# Antibody swaps against a MOSC domain-containing protein

The target is a MOSC domain-containing protein from an Acidimicrobiia bacterium.

Target sequence: MAHVTGIHISEDTWPGRPHSVEEVEAIAGQGLVGDRKFGARRQISIVSTEELDEAAAKLGDAIPMGSTRRQITISEGRFTREPGSAIRLGDVVVEVAGDCSPCDEMEESVGPGARAALVQLGGVVGAIVEGGVIRVGDPVEFE

Starting Fv (heavy chain H:, light chain L:, each numbered sequentially): VH: DVQLQESGPSLVKPSQTLSLTCSVTGDSDDDHKRSWIRKFPGNRLEYMGYVTYNGGAFYNPSLKSRISITRDTSKNQYYLDLNSVTTEDTATYYCANEGFKYWGQGTLVTVSA VL: DIVLTQSPATLSVTPGNSVSLSCRASQSIDDRLHWYQQKSHESPRLLIKYASERVSGIPSRFRGRGRGTRFRLSINSVETEDFGMYFCQQSKGKNLTFGGGTKLEIK

This is the structural model for those sequences.
Amino acid sequence: MAHVTGIHISEDTWPGRPHSVEEVEAIAGQGLVGDRKFGARRQISIVSTEELDEAAAKLGDAIPMGSTRRQITISEGRFTREPGSAIRLGDVVVEVAGDCSPCDEMEESVGPGARAALVQLGGVVGAIVEGGVIRVGDPVEFE
Amino acid sequence: DVQLQESGPSLVKPSQTLSLTCSVTGDSDDDHKRSWIRKFPGNRLEYMGYVTYNGGAFYNPSLKSRISITRDTSKNQYYLDLNSVTTEDTATYYCANEGFKYWGQGTLVTVSA
Amino acid sequence: DIVLTQSPATLSVTPGNSVSLSCRASQSIDDRLHWYQQKSHESPRLLIKYASERVSGIPSRFRGRGRGTRFRLSINSVETEDFGMYFCQQSKGKNLTFGGGTKLEIK
């Protein structure tokens, strides 16, 4: 069964360095409380260890948790990237909006070649439709 | 990559409202805070504030009573309104993305009678 | 507000020589200090983020260091294209602030 294995947030008005937390409040229509992306168009990002392991094999190197700059890491699962599917993180429900595309900032964090390795393996972005608190260890369901 | 461009009047009279537009082209998945920065004669830079995707804002406390930053996501534009200007508001005004990697070219606004 | 004090105000240098620019913060900002170059009639250009991380495309002769309240930008073997203004900027506070700048000019 999939579960939340990590939560990473960046504070402040300027792009910060992600740091791990054990829990975070999610506000429907807004984002994760205390994260710099609160109030952004794409409210939450989720990546899976299963997809990251495939990306690491392509890269030929490890991809440390949090280095992709995605907020929520889950233990297993492959995402559908079509809008409208849902992911439950404990009591929180996320509606998938699409692929979380690799960018230059992600490659700077992970290392050279990461942008290509993470194509279609770097997780999804979505909207929070039911809020609550997300905790490391919470069960994950694909609905 | 993102491109930003300021537009608006180059001359504003004291006591009027300075109104500027930042037009944004290109794509950035991380572009949520849209900022205004100004540079005074003598090369002093001042952060003015930002507006978020959902319309939330932060304003430099020194400007809080006079400033409004808003956006129109359908036009990919955001706006600066600075009320009750004086000659001390003469500056080059820049718009910038979050992280200040991309800046507009800047527009000089002179406040003079 | 967090005040950033840059020194010196002006540095005159012969191309080929090396320089070091200082930025001092009024309180600890950890590594949340960023460096910009601005040439005449151009917009600021981000050079260094987080005290020491060069932005992609910035030449290796630009090096930043520091933590806490004291930061430096070094330019090894200054080239003619490097002349202009240099600013530091902090992102620890919600109100972002800039230093007063250092003008790098030809000797």
């Amino acid at each position: 069964m999939a579960h939340v294995t990590g939560i990473h947030i960046s504070e402040d008005t300027w792009p910060g360095r992600p740091h791990s937390v054990e829990e975070v409040e999610a506000i429907a229509g807004q984002g994760l409380v205390g994260d710099r992306k609160f109030g952004a168009r794409r409210q939450i990002s989720i990546v899976s260890t299963e997809e990251l392991d495939e990306a690491a094999a392509k890269l030929g190197d490890a991809i440390p948790m949090g280095s992709t700059r995605r907020q929520i890491t889950i233990s297993e699962g492959r995402f559908t990237r079509e809008p409208g599917s849902a992911i439950r993180l404990g009591d929180v429900v996320v509606e998938v909006a699409g692929d979380c595309s690799p960018c230059d900032e992600m490659e700077e964090s992970v290392g050279p070649g990461a942008r290509a390795a993470l194509v279609q393996l770097g997780g999804v972005v979505g909207a929070i439709v039911e809020g609550g608190v997300i905790r490391v260890g919470d069960p994950v369901e694909f609905e | 990559d993102v491109q930003l461009q300021e537009s608006g009047p180059s001359l504003v009279k004291p006591s009027q409202t300075l109104s500027l537009t930042c037009s944004v082209t290109g794509d950035s998945d991380d572009d949520h805070k849209r900022s205004w920065i100004r540079k005074f004669p003598g090369n002093r830079l001042e952060y003015m504030g930002y507006v978020t995707y959902n319309g939330g804002a932060f304003y430099n406390p020194s400007l809080k009573s006079r400033i409004s930053i808003t956006r129109d996501t359908s036009k990919n534009q955001y706006y600066l309104d600075l009320n009750s200007v004086t000659t001390e508001d003469t500056a080059t005004y820049y718009c910038a993305n979050e992280g200040f990697k991309y800046w507009g070219q800047g527009t000089l606004v002179t406040v003079s009678a | 507000d967090i005040v950033l004090t840059q020194s010196p105000a002006t540095l005159s240098v012969t191309p080929g020589n090396s320089v070091s620019l200082s930025c001092r913060a009024s309180q600890s900002i950890d590594d949340r200090l960023h460096w910009y170059q601005q040439k005449s009639h151009e917009s600021p250009r981000l050079l260094i983020k987080y005290a020491s991380e060069r932005v992609s495309g910035i030449p290796s002769r630009f090096r930043g260091r520091g933590r806490g309240t004291r930061f430096r930008l070094s330019i090894n073997s200054v080239e003619t294209e490097d002349f202009g203004m240099y600013f530091c900027q902090q992102s620890k506070g919600k109100n972002l602030t800039f230093g007063g700048g250092t003008k790098l000019e030809i000797k």

All structures and binding changes here are computed, not measured.

## K to L at H:33, E to D at H:98

H:K33, in CDR-H1, rests on target T13 and hydrogen-bonds to the R36 backbone (unprefixed residues are the target's). H:E98, in CDR-H3, touches P15 and salt-bridges R36.

In silico, affinity improves, and this candidate becomes the parent. Leucine keeps only the T13 contact, while aspartate keeps only the bridge. Removing a positive charge near R36 may help, though the swaps are not separated here.

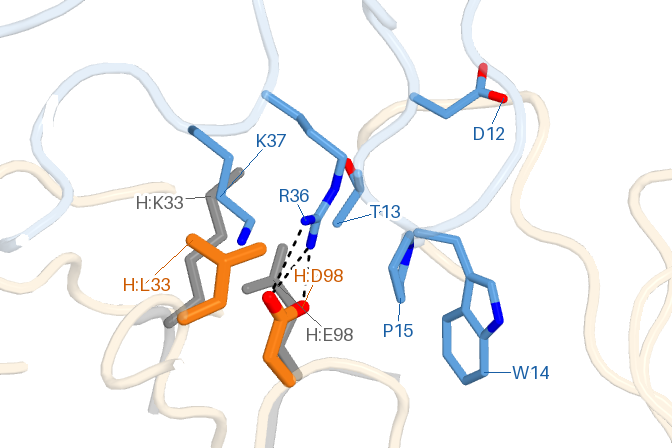
H:K33L and H:E98D near T13, P15 and R36, with old side chains gray, new ones orange and target residues blue. Only one of the repeated predictions is pictured each time, with dashes for its possible hydrogen bonds; some don't hold up in repeat predictions, and the text doesn't count them.

## D to E at H:98, K to R at L:49

H:D98 pairs with R36, and framework residue L:K49 with E108.

With both swaps, the predicted hold loosens sharply. Glutamate adds a bridge to K37 and arginine one to E105, but light-chain contacts with P15 and T13 disappear. The longer side chains may displace their neighbors.

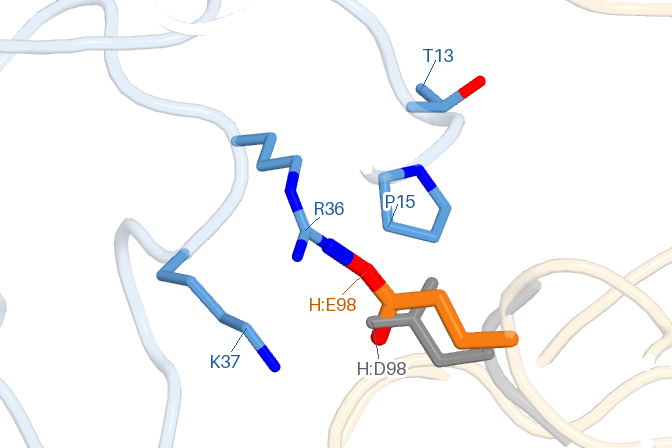
H:D98E with T13, P15, R36 and K37.

## D to A at H:29

In the parent, H:D29 only grazes R41 and R42.

The candidate is expected to keep the parent's affinity and is not adopted. Alanine makes no lasting contact, suggesting the aspartate contributes little at this stage.

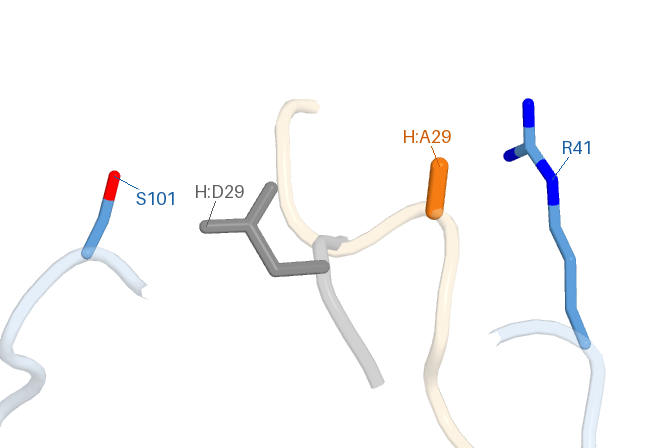
H:D29A with R41 and S101.

## Y to D at H:53

H:Y53, in CDR-H2, lies against A40 and R41.

The prediction is a setback. Aspartate touches both and adds a hydrogen bond to the R41 backbone, but probably cannot replace the ring's broad surface.

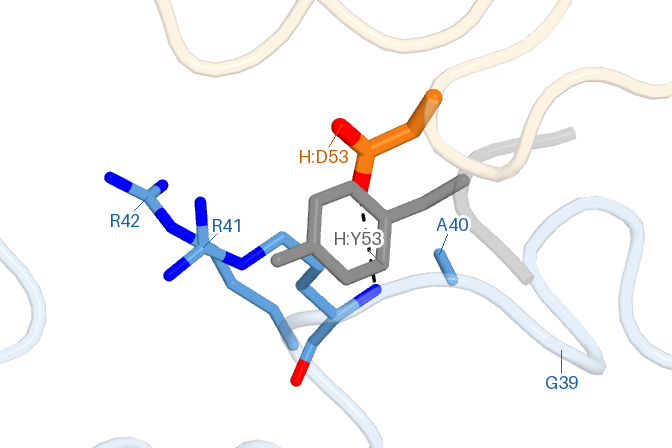
H:Y53D beside G39 through R42.

## Y to R at H:53, D to T at H:98

These swaps replace the ring on A40 and R41 and the acid paired with R36.

Against the parent, modelled binding is far weaker. No reliable pose emerges, so contacts cannot explain it. Adding a positive charge and removing a negative one plausibly suits this basic surface poorly.

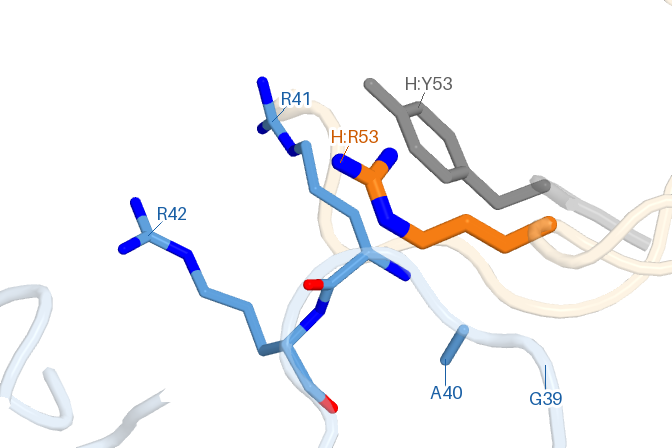
H:Y53R laid onto the parent's pose, beside G39 through R42.

## T to H at H:52, Y to W at H:53

H:T52 skims F38 and G39, next to H:Y53 on A40 and R41.

The pair seems to hurt predicted binding badly. Tryptophan keeps the tyrosine's partners and histidine makes only glancing contacts, while H:H32 loses R36, K37 and A40. The combined bulk may crowd this loop.

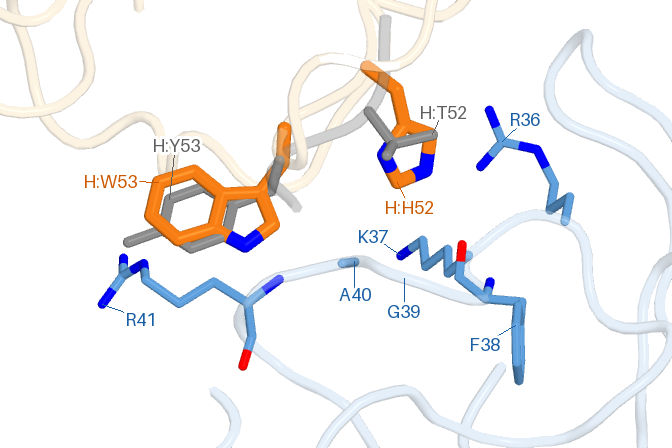
H:T52H and H:Y53W along R36 through R41.

## D to E at H:30, N to Q at H:54

H:D30 salt-bridges K37. H:N54 sits against G39, with a backbone-to-backbone hydrogen bond.

Computed affinity rises, making this the new parent. H:E30 now just brushes K37, but H:Q54 retains G39 and adds hydrogen bonds to the G29 and A40 backbones. Glutamine's extra reach is a plausible cause, though neither swap is tested alone.

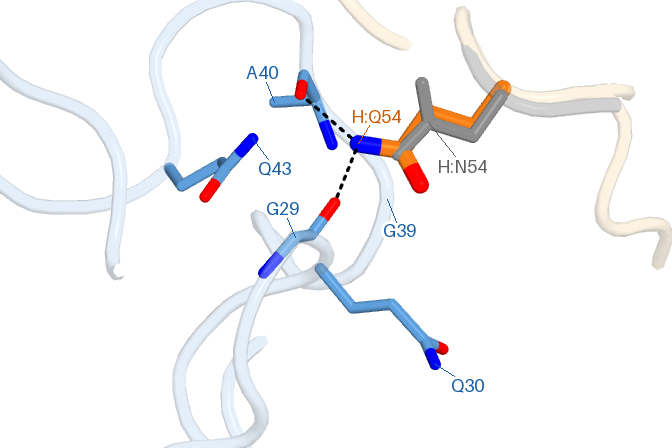
H:N54Q with G29, G39 and A40.

## H to D at H:32

H:H32 hydrogen-bonds to the R36 backbone and leans on K37 and A40.

With aspartate here, the hold is predicted to tighten, and the swap carries forward. H:D32 has no persistent contact itself, but H:D29 now bridges R42, H:E30 bridges R41 and H:D31 meets A40. The acidic loop apparently settles better against the arginines.

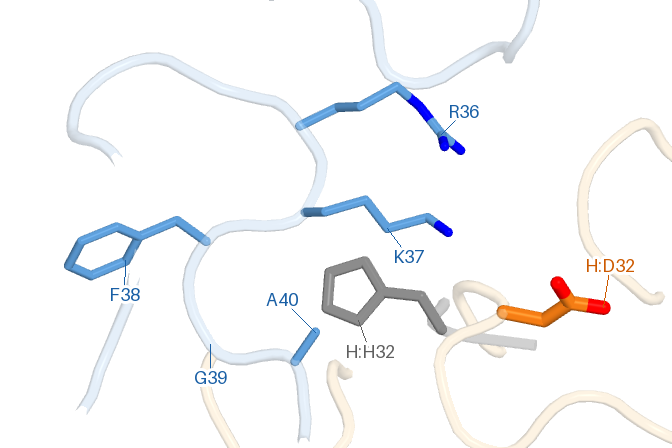
H:H32D beside R36 through A40.

## E to R at L:53

L:E53, in CDR-L2, salt-bridges R17.

Affinity should stay level in the model, so the parent stands. Arginine puts like charges close together, yet is tolerated, suggesting the bridge is worth little.

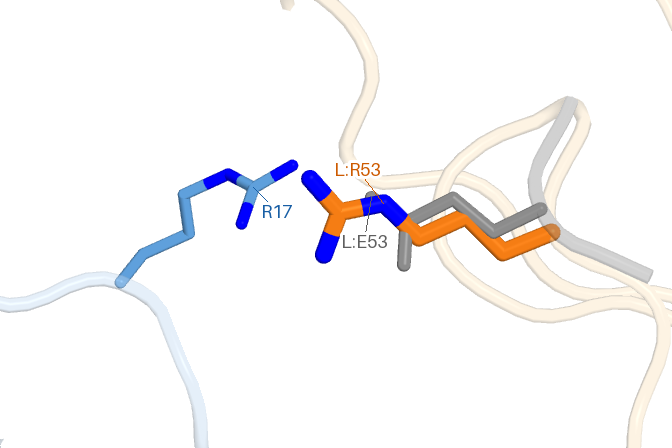
L:E53R with R17.

## T to S at H:52, K to S at L:94

H:T52 lightly touches F38 and G39. L:K94, in CDR-L3, hydrogen-bonds to T13 through its backbone.

The computed result is a large setback. Both serines make only faint contact, L:G93 loses its bonds to D12 and T13, and H:L33 leaves T13. Lysine may help position CDR-L3, although H:52 could share the blame.

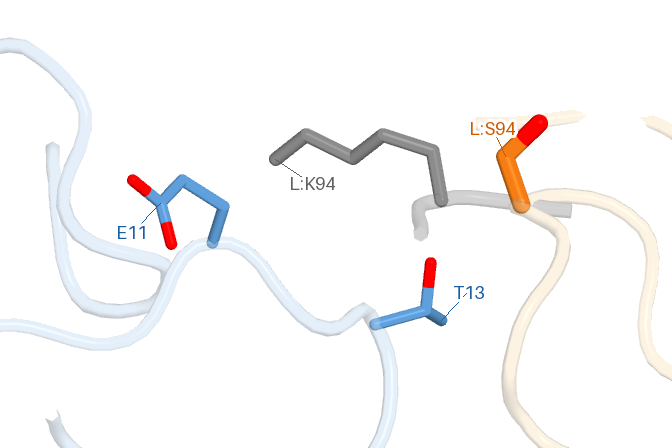
L:K94S with E11 and T13.

## D to E at H:98

In this parent, H:D98 touches P15 and bridges R36.

The candidate is predicted to bind more weakly. Glutamate bridges R36 and K37 but leaves P15, while H:E30 and H:D31 lose bonds to R41. This single swap suggests that the shorter acid fits better, and that an extra salt bridge can cost contacts elsewhere.

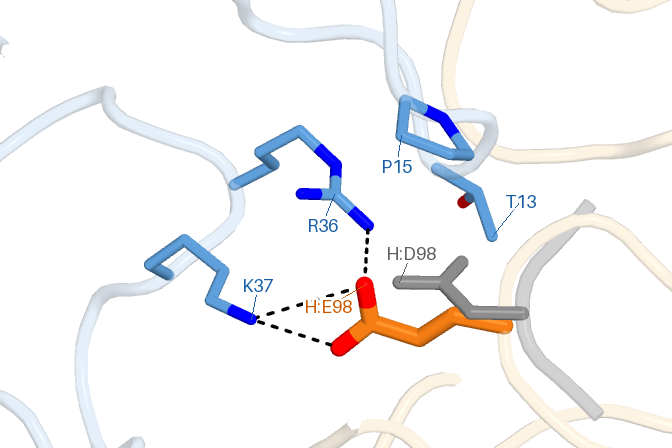
H:D98E with T13, P15, R36 and K37.

## L to Y at H:33, D to Y at L:31

H:L33 rests on T13, and L:D31 pairs with R17.

These swaps seem to do considerable harm to modelled binding. H:Y33 keeps T13 and reaches R36, but L:Y31 finds no stable partner, and H:D31 loses its grip on A40 and R41. Either the lost bridge or the bulk at H:33 could be responsible.

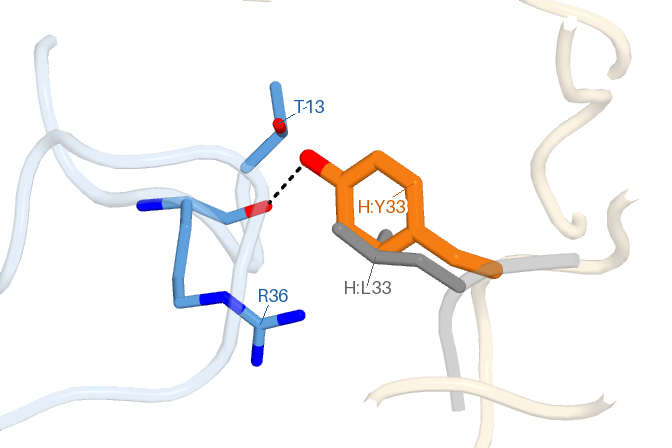
H:L33Y with T13 and R36.

## G to Y at H:99, G to Y at L:93

H:G99 grazes W14 and P15. The L:G93 backbone hydrogen-bonds to D12 and T13.

In silico, affinity falls steeply. The pose is too uncertain to read contacts from. Glycine allows close approach and unusual backbone angles, which tyrosine may prevent at either site.

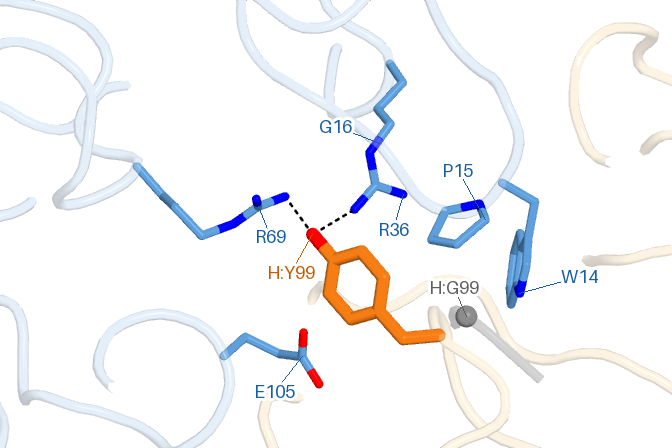
H:G99Y with W14, P15, G16 and R36.

## G to L at H:99, F to Y at H:100

H:G99 skims W14 and P15, while H:F100 lies against W14.

With this pair, the predicted hold loosens. H:Y100 keeps W14, and H:L99 gains P15 as H:D98 loses it. Leucine may crowd its neighbor, or the added hydroxyl may be unwelcome.

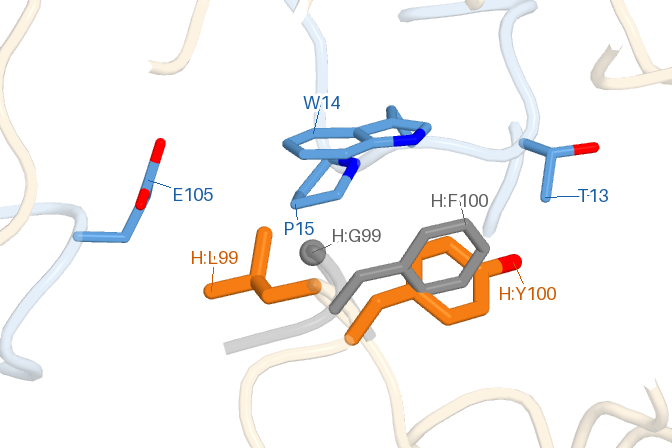
H:G99L and H:F100Y with W14 and P15.

## D to F at H:31, F to L at H:100

H:D31 nestles against A40 and R41, hydrogen-bonds to the R41 and R42 backbones, and salt-bridges R42. H:F100 contacts W14.

The candidate is expected to lose much of its affinity. H:F31 merely brushes K37, while H:L100 still meets W14. Losing the aspartate's network is the likelier cause, though the smaller leucine may contribute.

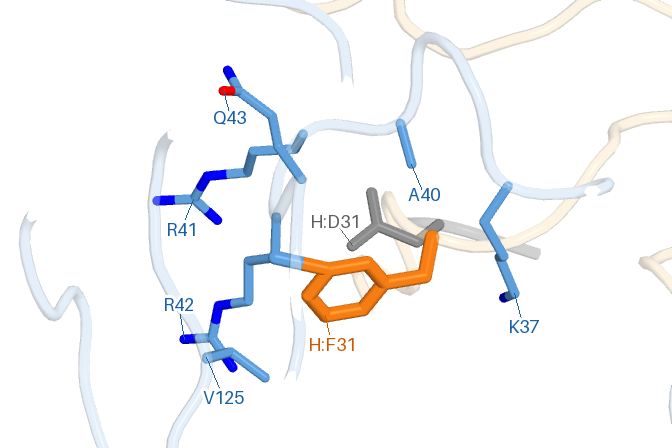
H:D31F with K37, A40, R41 and R42.

## E to S at L:53, K to A at L:94

L:E53 bridges R17, and the L:K94 backbone bonds to T13.

The model gives a setback. Serine lets go of R17. Alanine keeps the T13 bond, but L:G93 again loses D12 and T13. Since L:53 tolerates charge reversal, losing the lysine looks the likelier culprit.

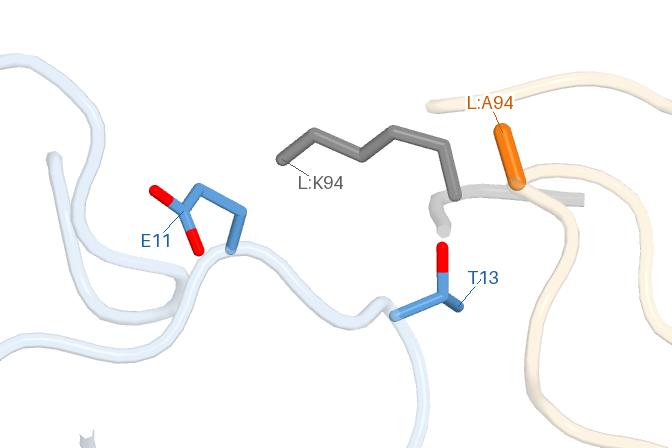
L:K94A with E11 and T13.

## E to V at L:53

This swap removes only the acid paired with R17.

Candidate and parent are predicted to bind about equally, so the parent stays. Valine makes no regular contact, again suggesting a dispensable bridge.

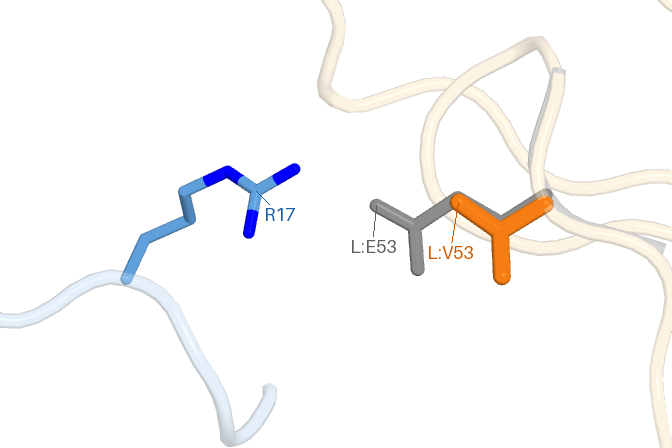
L:E53V with R17.

## The resulting design and the target's preferences

The best design carries H:D30E, H:H32D, H:K33L, H:N54Q and H:E98D, with the light chain unchanged. It is predicted to bind far better than the start, with a confidently modelled interface.

Final sequence: VH: DVQLQESGPSLVKPSQTLSLTCSVTGDSDEDDLRSWIRKFPGNRLEYMGYVTYQGGAFYNPSLKSRISITRDTSKNQYYLDLNSVTTEDTATYYCANDGFKYWGQGTLVTVSA VL: DIVLTQSPATLSVTPGNSVSLSCRASQSIDDRLHWYQQKSHESPRLLIKYASERVSGIPSRFRGRGRGTRFRLSINSVETEDFGMYFCQQSKGKNLTFGGGTKLEIK

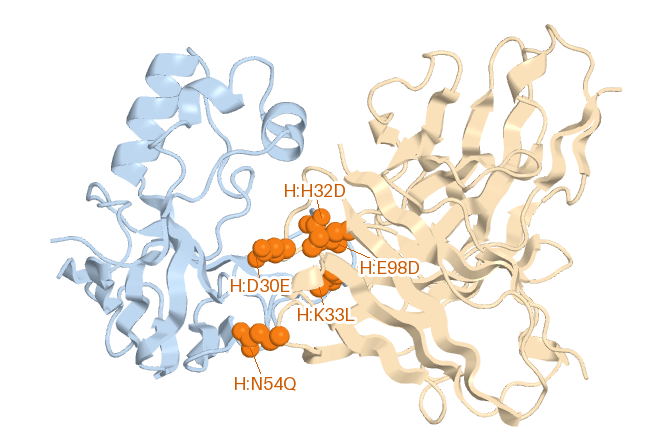
The final complex, target pale blue and binder pale orange, with side chains that differ from the start as orange spheres.

Along the basic stretch from R36 to R42, the predictions favor an acidic CDR-H1. H:D29, H:E30 and H:D31 engage R41 and R42, apparently helped by H:D32. They also favor tyrosine at H:53 against A40 and R41, and aspartate over glutamate at H:98 for R36. Glutamine at H:54, reaching exposed backbone, and leucine at H:33, on T13, each belong to a favorable pair of swaps.

Around D12 to R17, the favored arrangement surrounds W14 with H:F100, L:H34 and L:Y50, and keeps L:G93 and L:K94 bonded through their backbones near T13. L:D31 pairs with R17, while L:53 tolerates acidic, basic or nonpolar side chains.

The predictions discourage bulk at H:52, H:99 and L:93, shortening L:K94, and removing the acids at H:31, L:31 or H:98, although that evidence comes from paired swaps. Above all, they favor preserving the fit of neighboring loops over adding salt bridges.